Engineer: The target is a cupin type-2 domain-containing protein: MNILENITFSTEKPNVLYLRKNEKVKYFAIALGKNAVLKKHTAPVVSTLVVLKGEINFILDGKVHHLKPFDVFEIPLDIEHEVHGLFDENLFTVNQEF

The starting binder is an antibody Fv: VH: QVQLQESGPGLVKPSETLSLTCTVSGFSLSKYRLHWVRQAPGKGLEWLGVIYLNGRTSYNTPFTSRLTISVDTSKNQFSLKLSSVTAADTAVYYCARSPPSGLDHWGQGTLVTVSS VL: EIVLTQSPDFQSVTPKEKVTITCRASQSVFFLLHWYQQKPDQSPKLLIKHADFLESGIPSRFSGSGSGTDFTLTINSLEAEDAATYYCQQEFSSPWTFGQGTKLEIK

Structure prediction before any mutation:
């Protein structure tokens, strides 16, 4: 399965493709079009984010982290964050282990 | 063997502070999110707030100025204080814990009546 | 604040029938939606976590589905002991809101 062939980029909302989903693992890709926002929320577990395409601003507890392809970012649990897409096509994966 | 048990006064006068304690056994307080939820008679569940593993708190919007949640790990207890109570605060109060998702264990609940 | 709207508010049901309860979120909560059962004079009990994973010890007649904004709790072949109030709850964004509840009664 190719992620780019199975996901769409929207300027209005994030799009999600689950790569693996069971009781213990949530592994998914998120696509953001230009200026699209993954709205403020918290993660229930420490999560690993990897950028695959485009660039994003990851806003963690008010601090901006500019992430580029192949950057790896650890999302701490229970800390508010949001994500902004900077290019026309921005793609990243998130892995969560429960 | 996981147990949570609420304790505190069943009757509180208006304008006073409601104070409840949740005593736990069978798990470490420092490894779970700890919640208070209430239910007014005949009504639905209302989430009040949480204390996270790192000691940060998050409170439901109507309660941000009146609610304090705290933990005493040496006593296996966490507590709720709700100041300036009115009759609208009459409810069954539950303590609960959550692992990474869901409120998987709840106390039995304790009815608190706010009345003159 | 994320509002969860359940449907129906109340349903009178016959044993052995299939029952469906819905929960609609005012914005996406992804998979972070849970279902609880509360019997009269009892504490709530977690039934389903992450929209579709049955909590340990819960009968297999209960199932959940959905993601994003639209979620469903299904009881396949209702039993008399399933008379209760059911709540959805999200933990995507604080405050961690509950739906208003769905009360099931047995005919």
């Amino acid at each position: 399965m190719n992620i780019l062939e199975n996901i769409t980029f929207s300027t209005e909302k994030p799009n999600v493709l689950y790569l693996r989903k069971n009781e213990k693992v949530k592994y998914f890709a998120i696509a953001l079009g230009k200026n699209a926002v993954l709205k403020k929320h918290t993660a229930p577990v420490v999560s690993t984010l990897v950028v695959l395409k485009g660039e994003i601003n990851f806003i963690l507890d008010g601090k901006v982290h500019h992430l580029k392809p192949f950057d790896v970012f650890e999302i701490p649990l229970d800390i508010e964050h949001e994500v902004h897409g900077l290019f026309d096509e921005n793609l990243f994966t998130v892995n969560q282990e429960f | 063997q996981v147990q949570l048990q609420e304790s505190g006064p069943g009757l509180v006068k208006p304008s006073e502070t409601l104070s409840l304690t949740c005593t736990v056994s069978g798990f470490s307080l420092s490894k779970y999110r700890l919640h208070w939820v209430r239910q007014a008679p005949g009504k639905g569940l209302e989430w009040l707030g949480v204390i996270y593993l790192n000691g940060r708190t998050s409170y439901n919007t109507p309660f941000t100025s009146r609610l304090t949640i705290s933990v005493d790990t040496s006593k296996n207890q966490f507590s709720l204080k709700l100041s300036s109570v009115t009759a609208a605060d009459t409810a069954v109060y539950y303590c609960a814990r959550s692992p990474p998702s869901g409120l998987d264990h709840w106390g039995q609940g304790t009815l608190v009546t706010v009345s003159s | 604040e994320i509002v969860l709207t359940q449907s129906p508010d109340f349903q009178s049901v016959t044993p052995k029938e299939k029952v469906t309860i819905t929960c609609r979120a005012s914005q996406s909560v992804f998979f972070l939606l849970h279902w609880y059962q509360q019997k009269p004079d009892q504490s709530p009990k977690l039934l389903i976590k992450h929209a579709d994973f049955l909590e340990s010890g819960i009968p297999s007649r209960f199932s959940g589905s959905g993601s994003g904004t639209d979620f469903t709790l299904t009881i396949n072949s209702l039993e008399a002991e399933d008379a209760a109030t059911y709540y959805c709850q999200q933990e995507f964004s604080s405050p961690w809101t509950f739906g208003q509840g769905t009360k099931l009664e047995i005919k």

Where do they meet?

Analyst: On a patch of strands and loops. VH reaches target P44, V45, D78, I79 and F98. VL covers a hydrophobic area including V16, Y18 and F98, the charged K21 and E23, and the H41 loop. Binder residues carry VH or VL, unlabelled residues are the target's, and numbering is sequential along each chain. All structures and outcomes come from comparing computed models, not from measurement. The reference is the best design so far.

Engineer: Should I expect VH S101Y to leave binding intact, or change it?

Analyst: Predicted binding changes greatly for the worse. VH S101, in CDR-H3, has no steady contact, and with tyrosine the complex cannot be placed reliably. The ring may be too bulky there.

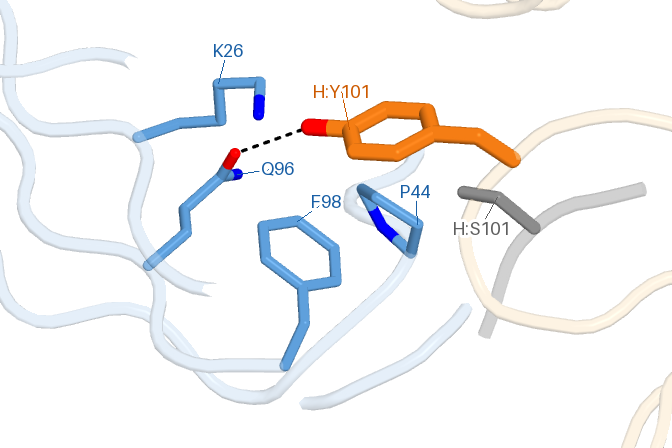
VH S101Y, with the old side chain gray, the new one orange, and target K26, P44, Q96 and F98 blue. The close-ups each come from a single predicted structure, whose polar contacts are dashed; the text follows the consensus of the predictions, so the two can differ.

Engineer: Is VH Y52F with VL F31L a favourable change?

Analyst: No, it is predicted to be very unfavourable. In the reference, VH Y52 rests against D78, and VL F31 against Y18, K26 and F98. The mutant has no dependable pose, and neither substitution can be singled out.

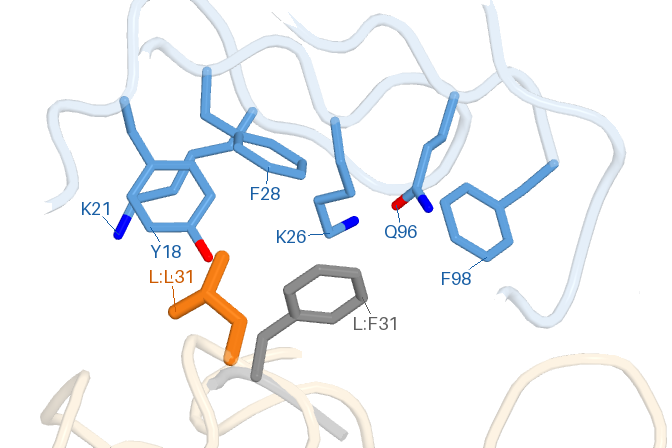
VL F31L beside target Y18, K26 and F98.

Engineer: Is the mutant with VL K49N and VL S93D a better binder than the reference?

Analyst: No, far poorer in the prediction, with no settled placement. Asparagine cannot keep the salt bridge from framework VL K49 to E23, and aspartate adds charge where VL S93 meets H41. Either could matter.

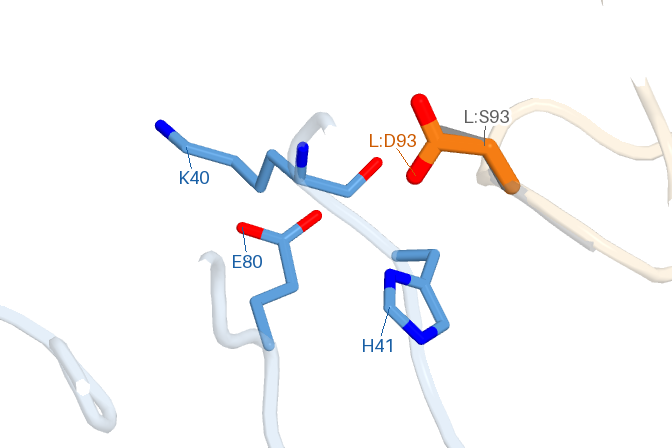
VL S93D, laid onto the reference pose, near target K40, H41 and E80.

Engineer: Does VL F53K with VL F92L bind better or worse?

Analyst: Much worse, as modelled. The reference sets VL F53 against N22 and E23, while VL F92 lies on H41 and hydrogen-bonds backbone to backbone with T42. With both rings gone, the pose is uncertain, perhaps through lost packing.

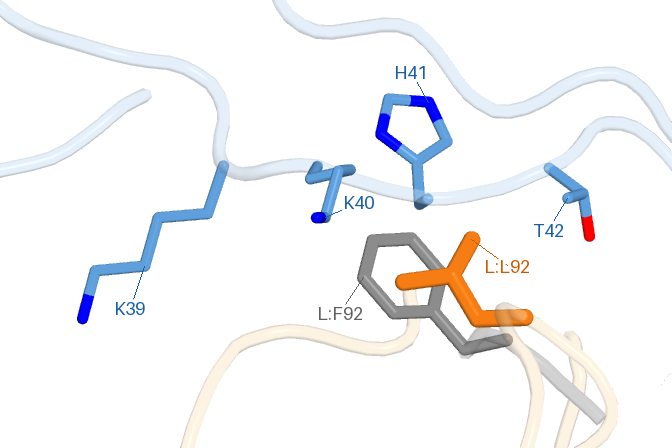
VL F92L beside target H41 and T42.

Engineer: Would VL D52E be a step backward?

Analyst: No, a large predicted step forward, and it becomes the reference. Both acids form a salt bridge from CDR-L2 to K21, so the contacts alone don't explain the gain. Glutamate's extra methylene may let the pair meet more comfortably.

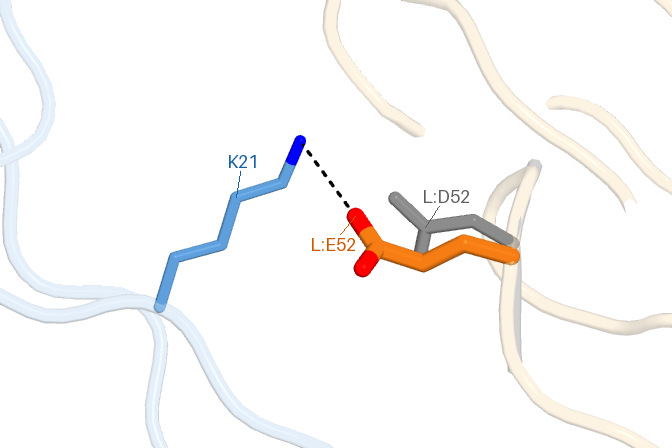
VL D52E beside target K21.

Engineer: Should VH R33N with VL F53N leave binding intact?

Analyst: No, expected binding falls sharply. VH R33 normally forms a salt bridge with D78 and a hydrogen bond to the P44 backbone. Asparagine lacks that charge and reach, and the VL ring against N22 and E23 goes too. No reliable pose emerges.

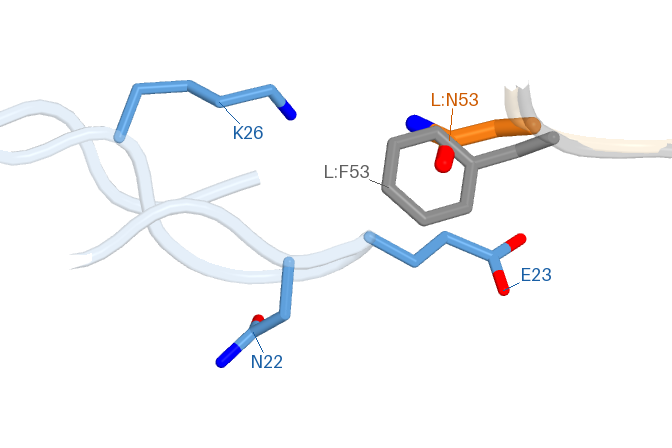
VL F53N, laid onto the reference pose, near target N22, E23 and K26.

Engineer: Is VL F92W favourable?

Analyst: It is predicted to be neutral, so the reference stays. Tryptophan keeps the H41 packing and T42 backbone bond and also reaches L38. A larger ring seems to fit without adding an advantage.

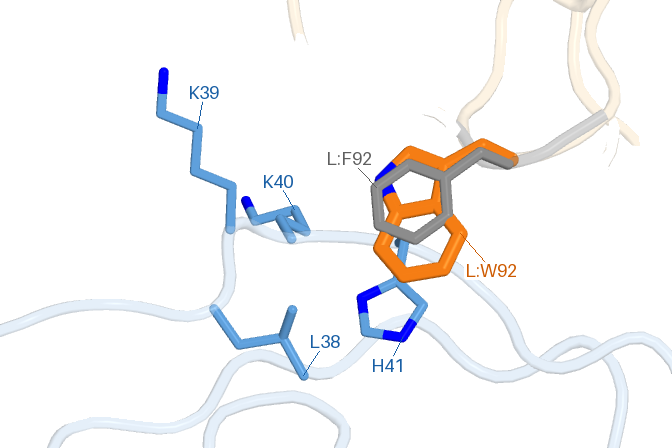
VL F92W beside target L38 and H41.

Engineer: Does VH Y52F with VH P99E make a better binder?

Analyst: No, the models put it on par, and it is not kept. Phenylalanine still lies against D78, suggesting the hydroxyl is dispensable, and VH position 99 has no steady contact either way. The VL K49 bridge to E23, VL F92 bond to T42 and VL S93 contact with H41 disappear without an evident net cost.

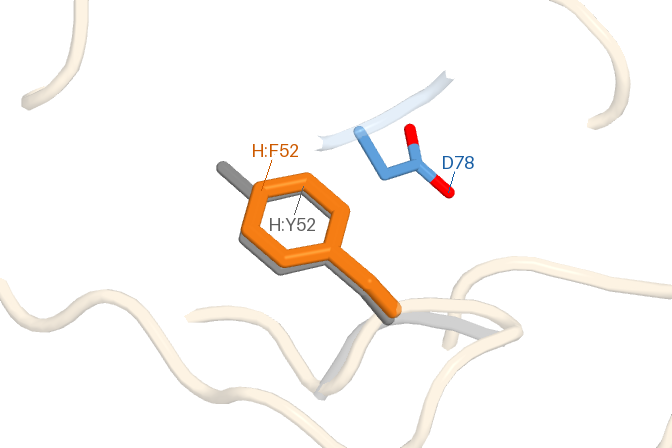
VH Y52F beside target D78.

Engineer: If I order VH R33W with VL F31R, should it bind better or worse?

Analyst: Far worse, by prediction, and its placement is unresolved. Tryptophan cannot supply the charge that pairs with D78. Arginine replaces the ring against Y18, K26 and F98, and might be repelled by that lysine.

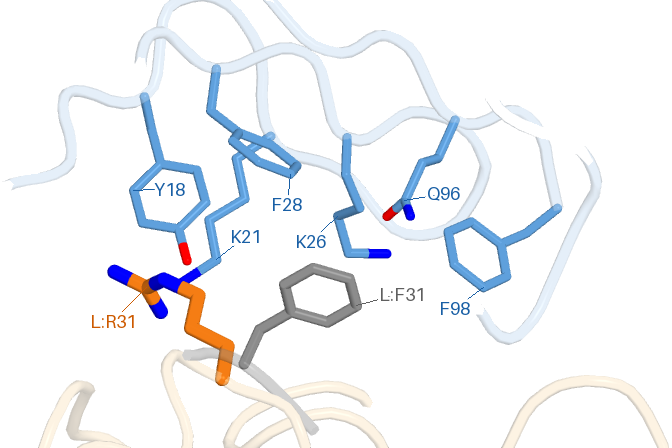
VL F31R, laid onto the reference pose, near target Y18, K26 and F98.

Engineer: Would VH R56K with VH S101I be a step backward?

Analyst: Yes, computed binding worsens. VH R56 forms a salt bridge with D61 in this reference, and lysine preserves it. VH I101 only grazes F98, where serine has no steady contact. These contacts leave the drop unexplained.

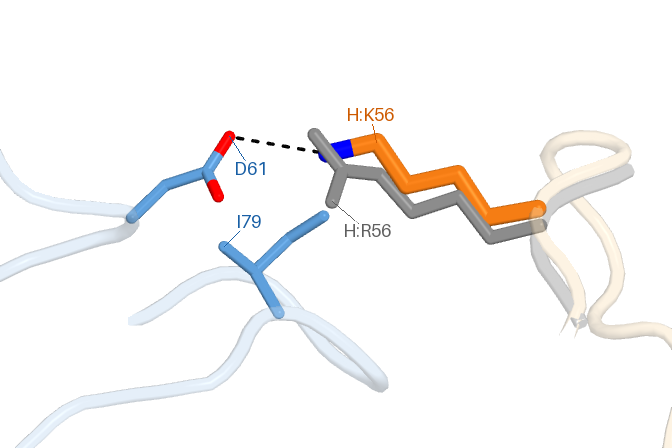
VH R56K beside target D61 and I79.

Engineer: Should I expect VH R33A with VL E91Q to change binding?

Analyst: Yes, the predicted change is for the worse. Alanine gives up the D78 bridge and P44 backbone bond, while glutamine loses only a faint touch on P44. The arginine looks the likelier cause, though it isn't isolated.

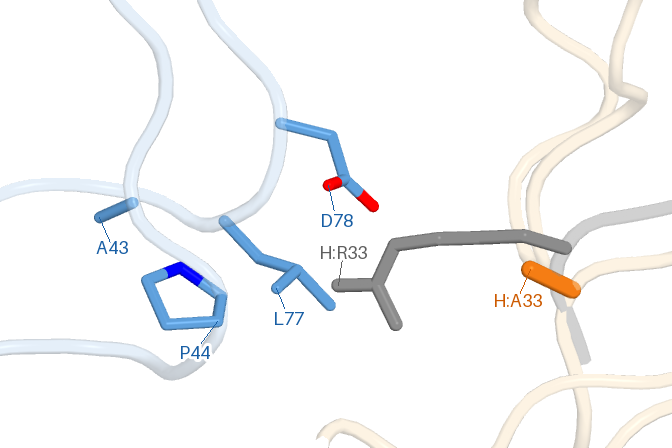
VH R33A beside target P44 and D78.

Engineer: Is VH R33K with VL F92N favourable?

Analyst: No, strongly unfavourable in the model. Lysine keeps the D78 bridge but not the P44 bond, and asparagine keeps the T42 bond but not the H41 packing. VH P100 also loses P44, VL F30 loses I30, and VL K49 loses E23. Conserving charge and backbone pairing appears insufficient.

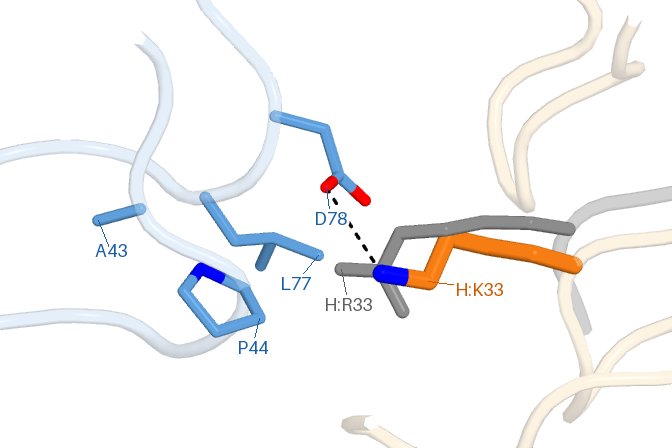
VH R33K beside target P44 and D78.

Engineer: Is VH L53F with VL F31L better than the reference?

Analyst: No, it is a much poorer predicted binder. VH position 53 goes from brushing L77 and D78 to packing against L77. VL L31 retains Y18 and K26 but loses F98. Both mutants carrying this leucine fare badly, which suggests the ring matters.

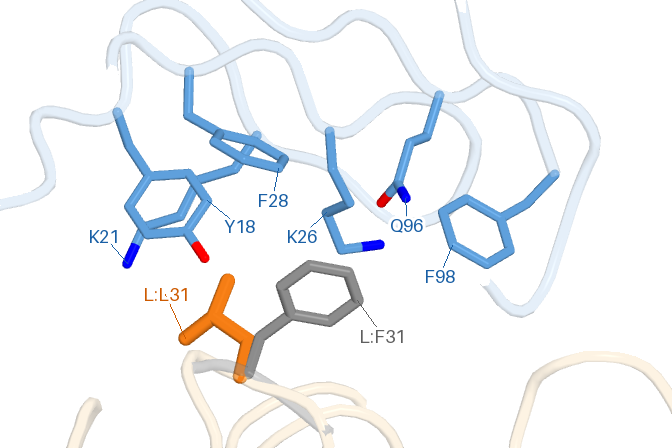
VL F31L among target Y18, K26, F28 and F98.

Engineer: Does VH R33M with VL F31Y bind better or worse?

Analyst: Worse; modelled binding drops. Tyrosine keeps the ring's contacts and adds a hydrogen bond to Q96. Methionine merely brushes D78, with no salt bridge or P44 bond, a loss that may outweigh the addition.

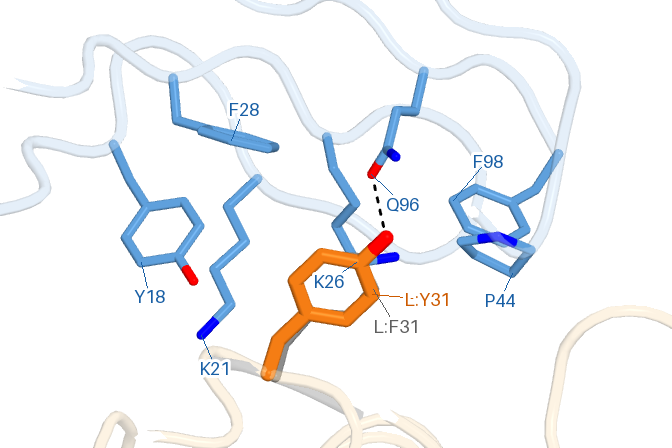
VL F31Y beside target Y18, K26, Q96 and F98.

Engineer: Would VL F30M with VL S94R set the binder back?

Analyst: No, predicted binding improves, and both enter the reference. Methionine keeps V16 and trades I30 and L38 for F28. Where serine has no steady contact, arginine forms a salt bridge with E80 and a hydrogen bond to the D78 backbone. Those links plausibly help, despite VL K49 losing E23, but the credit belongs to the pair.

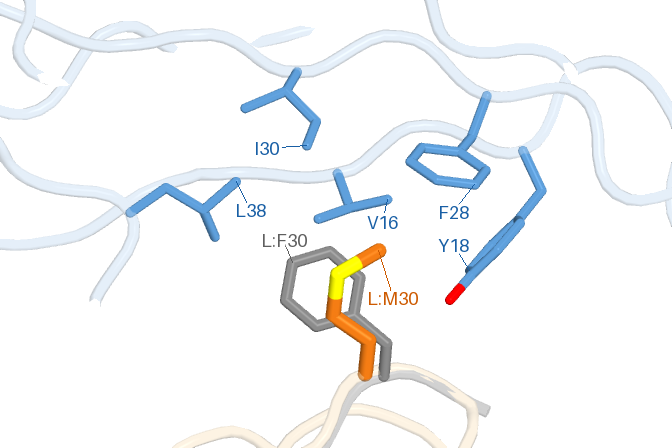
VL F30M beside target V16, F28, I30 and L38.

Engineer: Should VH Y52R with VH L103F leave binding intact, or change it?

Analyst: Expected binding stays about the same, so neither is kept. VH R52 turns packing against D78 into a salt bridge, and VL R94 gains one there too, but VH R33 loses its P44 bond. These may cancel. VH position 103 still makes no steady contact.

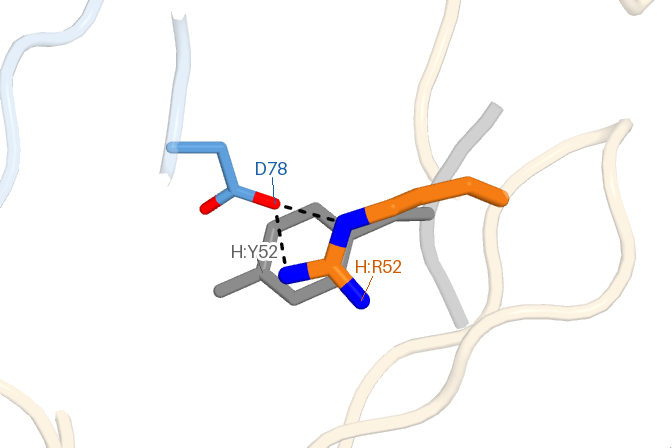
VH Y52R beside target D78.

Engineer: Is VH Y52L with VL E91M favourable?

Analyst: Yes, it is predicted to be, and it becomes the reference. Leucine lies against D78 as tyrosine does, and VL position 91 has no steady contact either way. The gain may come through neighbours: VH R33 now also packs against D78, VH L53 meets L77, and VH R56 bridges to D61.

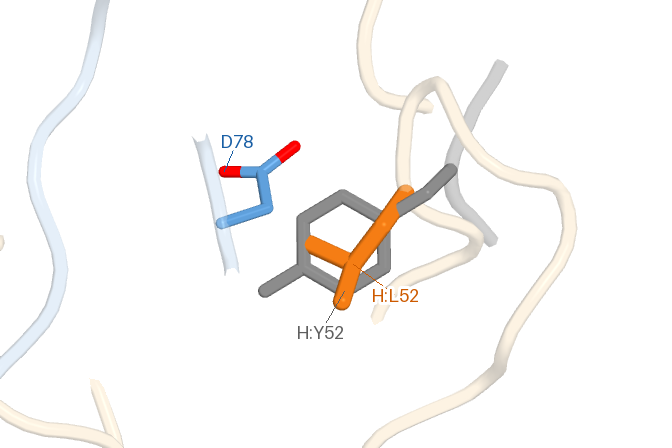
VH Y52L beside target D78.

Engineer: Does VH P100Y with VL M30W bind better or worse?

Analyst: Worse, by prediction. Tyrosine retains proline's contacts with V45 and F98 but loses P44. Tryptophan adds I30 and L38 to V16 and F28, while VL R94 loses its E80 bridge. The added bulk may disturb the fit.

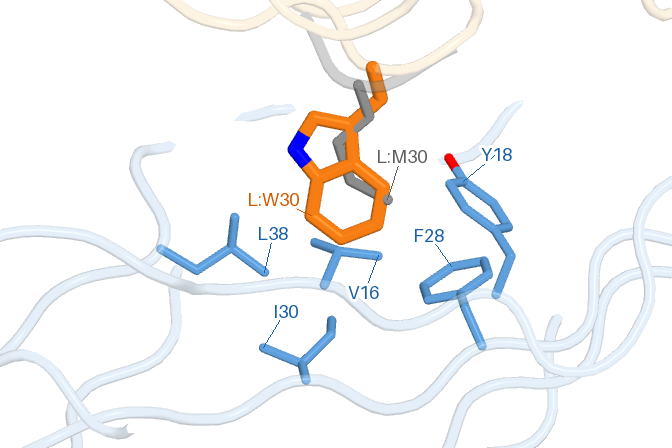
VL M30W beside target V16, F28, I30 and L38.

Engineer: Which design is best overall?

Analyst: The one carrying VH Y52L with VL F30M, VL D52E, VL E91M and VL S94R. It has a confidently modelled interface and is predicted to bind far better than the start.

Its sequence is: VH: QVQLQESGPGLVKPSETLSLTCTVSGFSLSKYRLHWVRQAPGKGLEWLGVILLNGRTSYNTPFTSRLTISVDTSKNQFSLKLSSVTAADTAVYYCARSPPSGLDHWGQGTLVTVSS VL: EIVLTQSPDFQSVTPKEKVTITCRASQSVMFLLHWYQQKPDQSPKLLIKHAEFLESGIPSRFSGSGSGTDFTLTINSLEAEDAATYYCQQMFSRPWTFGQGTKLEIK

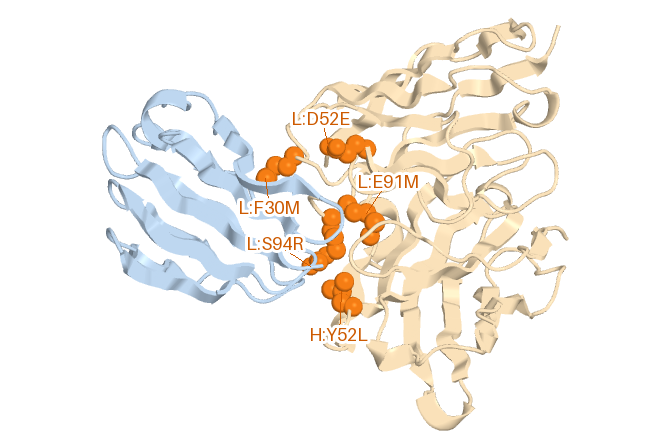
The final complex, with the target pale blue, the binder pale orange and side chains that differ from the start as orange spheres.

Engineer: What does this target want from a binder?

Analyst: The predictions favour hydrophobic packing flanked by matched charges. The packing comes from an aromatic VL F31 against Y18, K26 and F98, a compact VH P100 against P44, V45 and F98, and phenylalanine or tryptophan at VL 92 against H41. VL L32, VL H50 and VL F53 add further contact.

Target K21 prefers glutamate to aspartate at VL 52, the only gain traced to a single substitution. The acidic D78, E80 and D61 pair with VH R33, VL R94 and VH R56 respectively, and the first two arginines also bond to target backbone. Methionine at VL 30 and VL 91, leucine at VH 52 and arginine at VL 94 are supported only as parts of pairs.

The predictions argue against tyrosine at VH 101 and, on evidence from paired substitutions, against replacing VH R33 or removing the rings at VL 31, VL 53 and VL 92. A larger side chain that touches more of the target does not by itself improve predicted binding.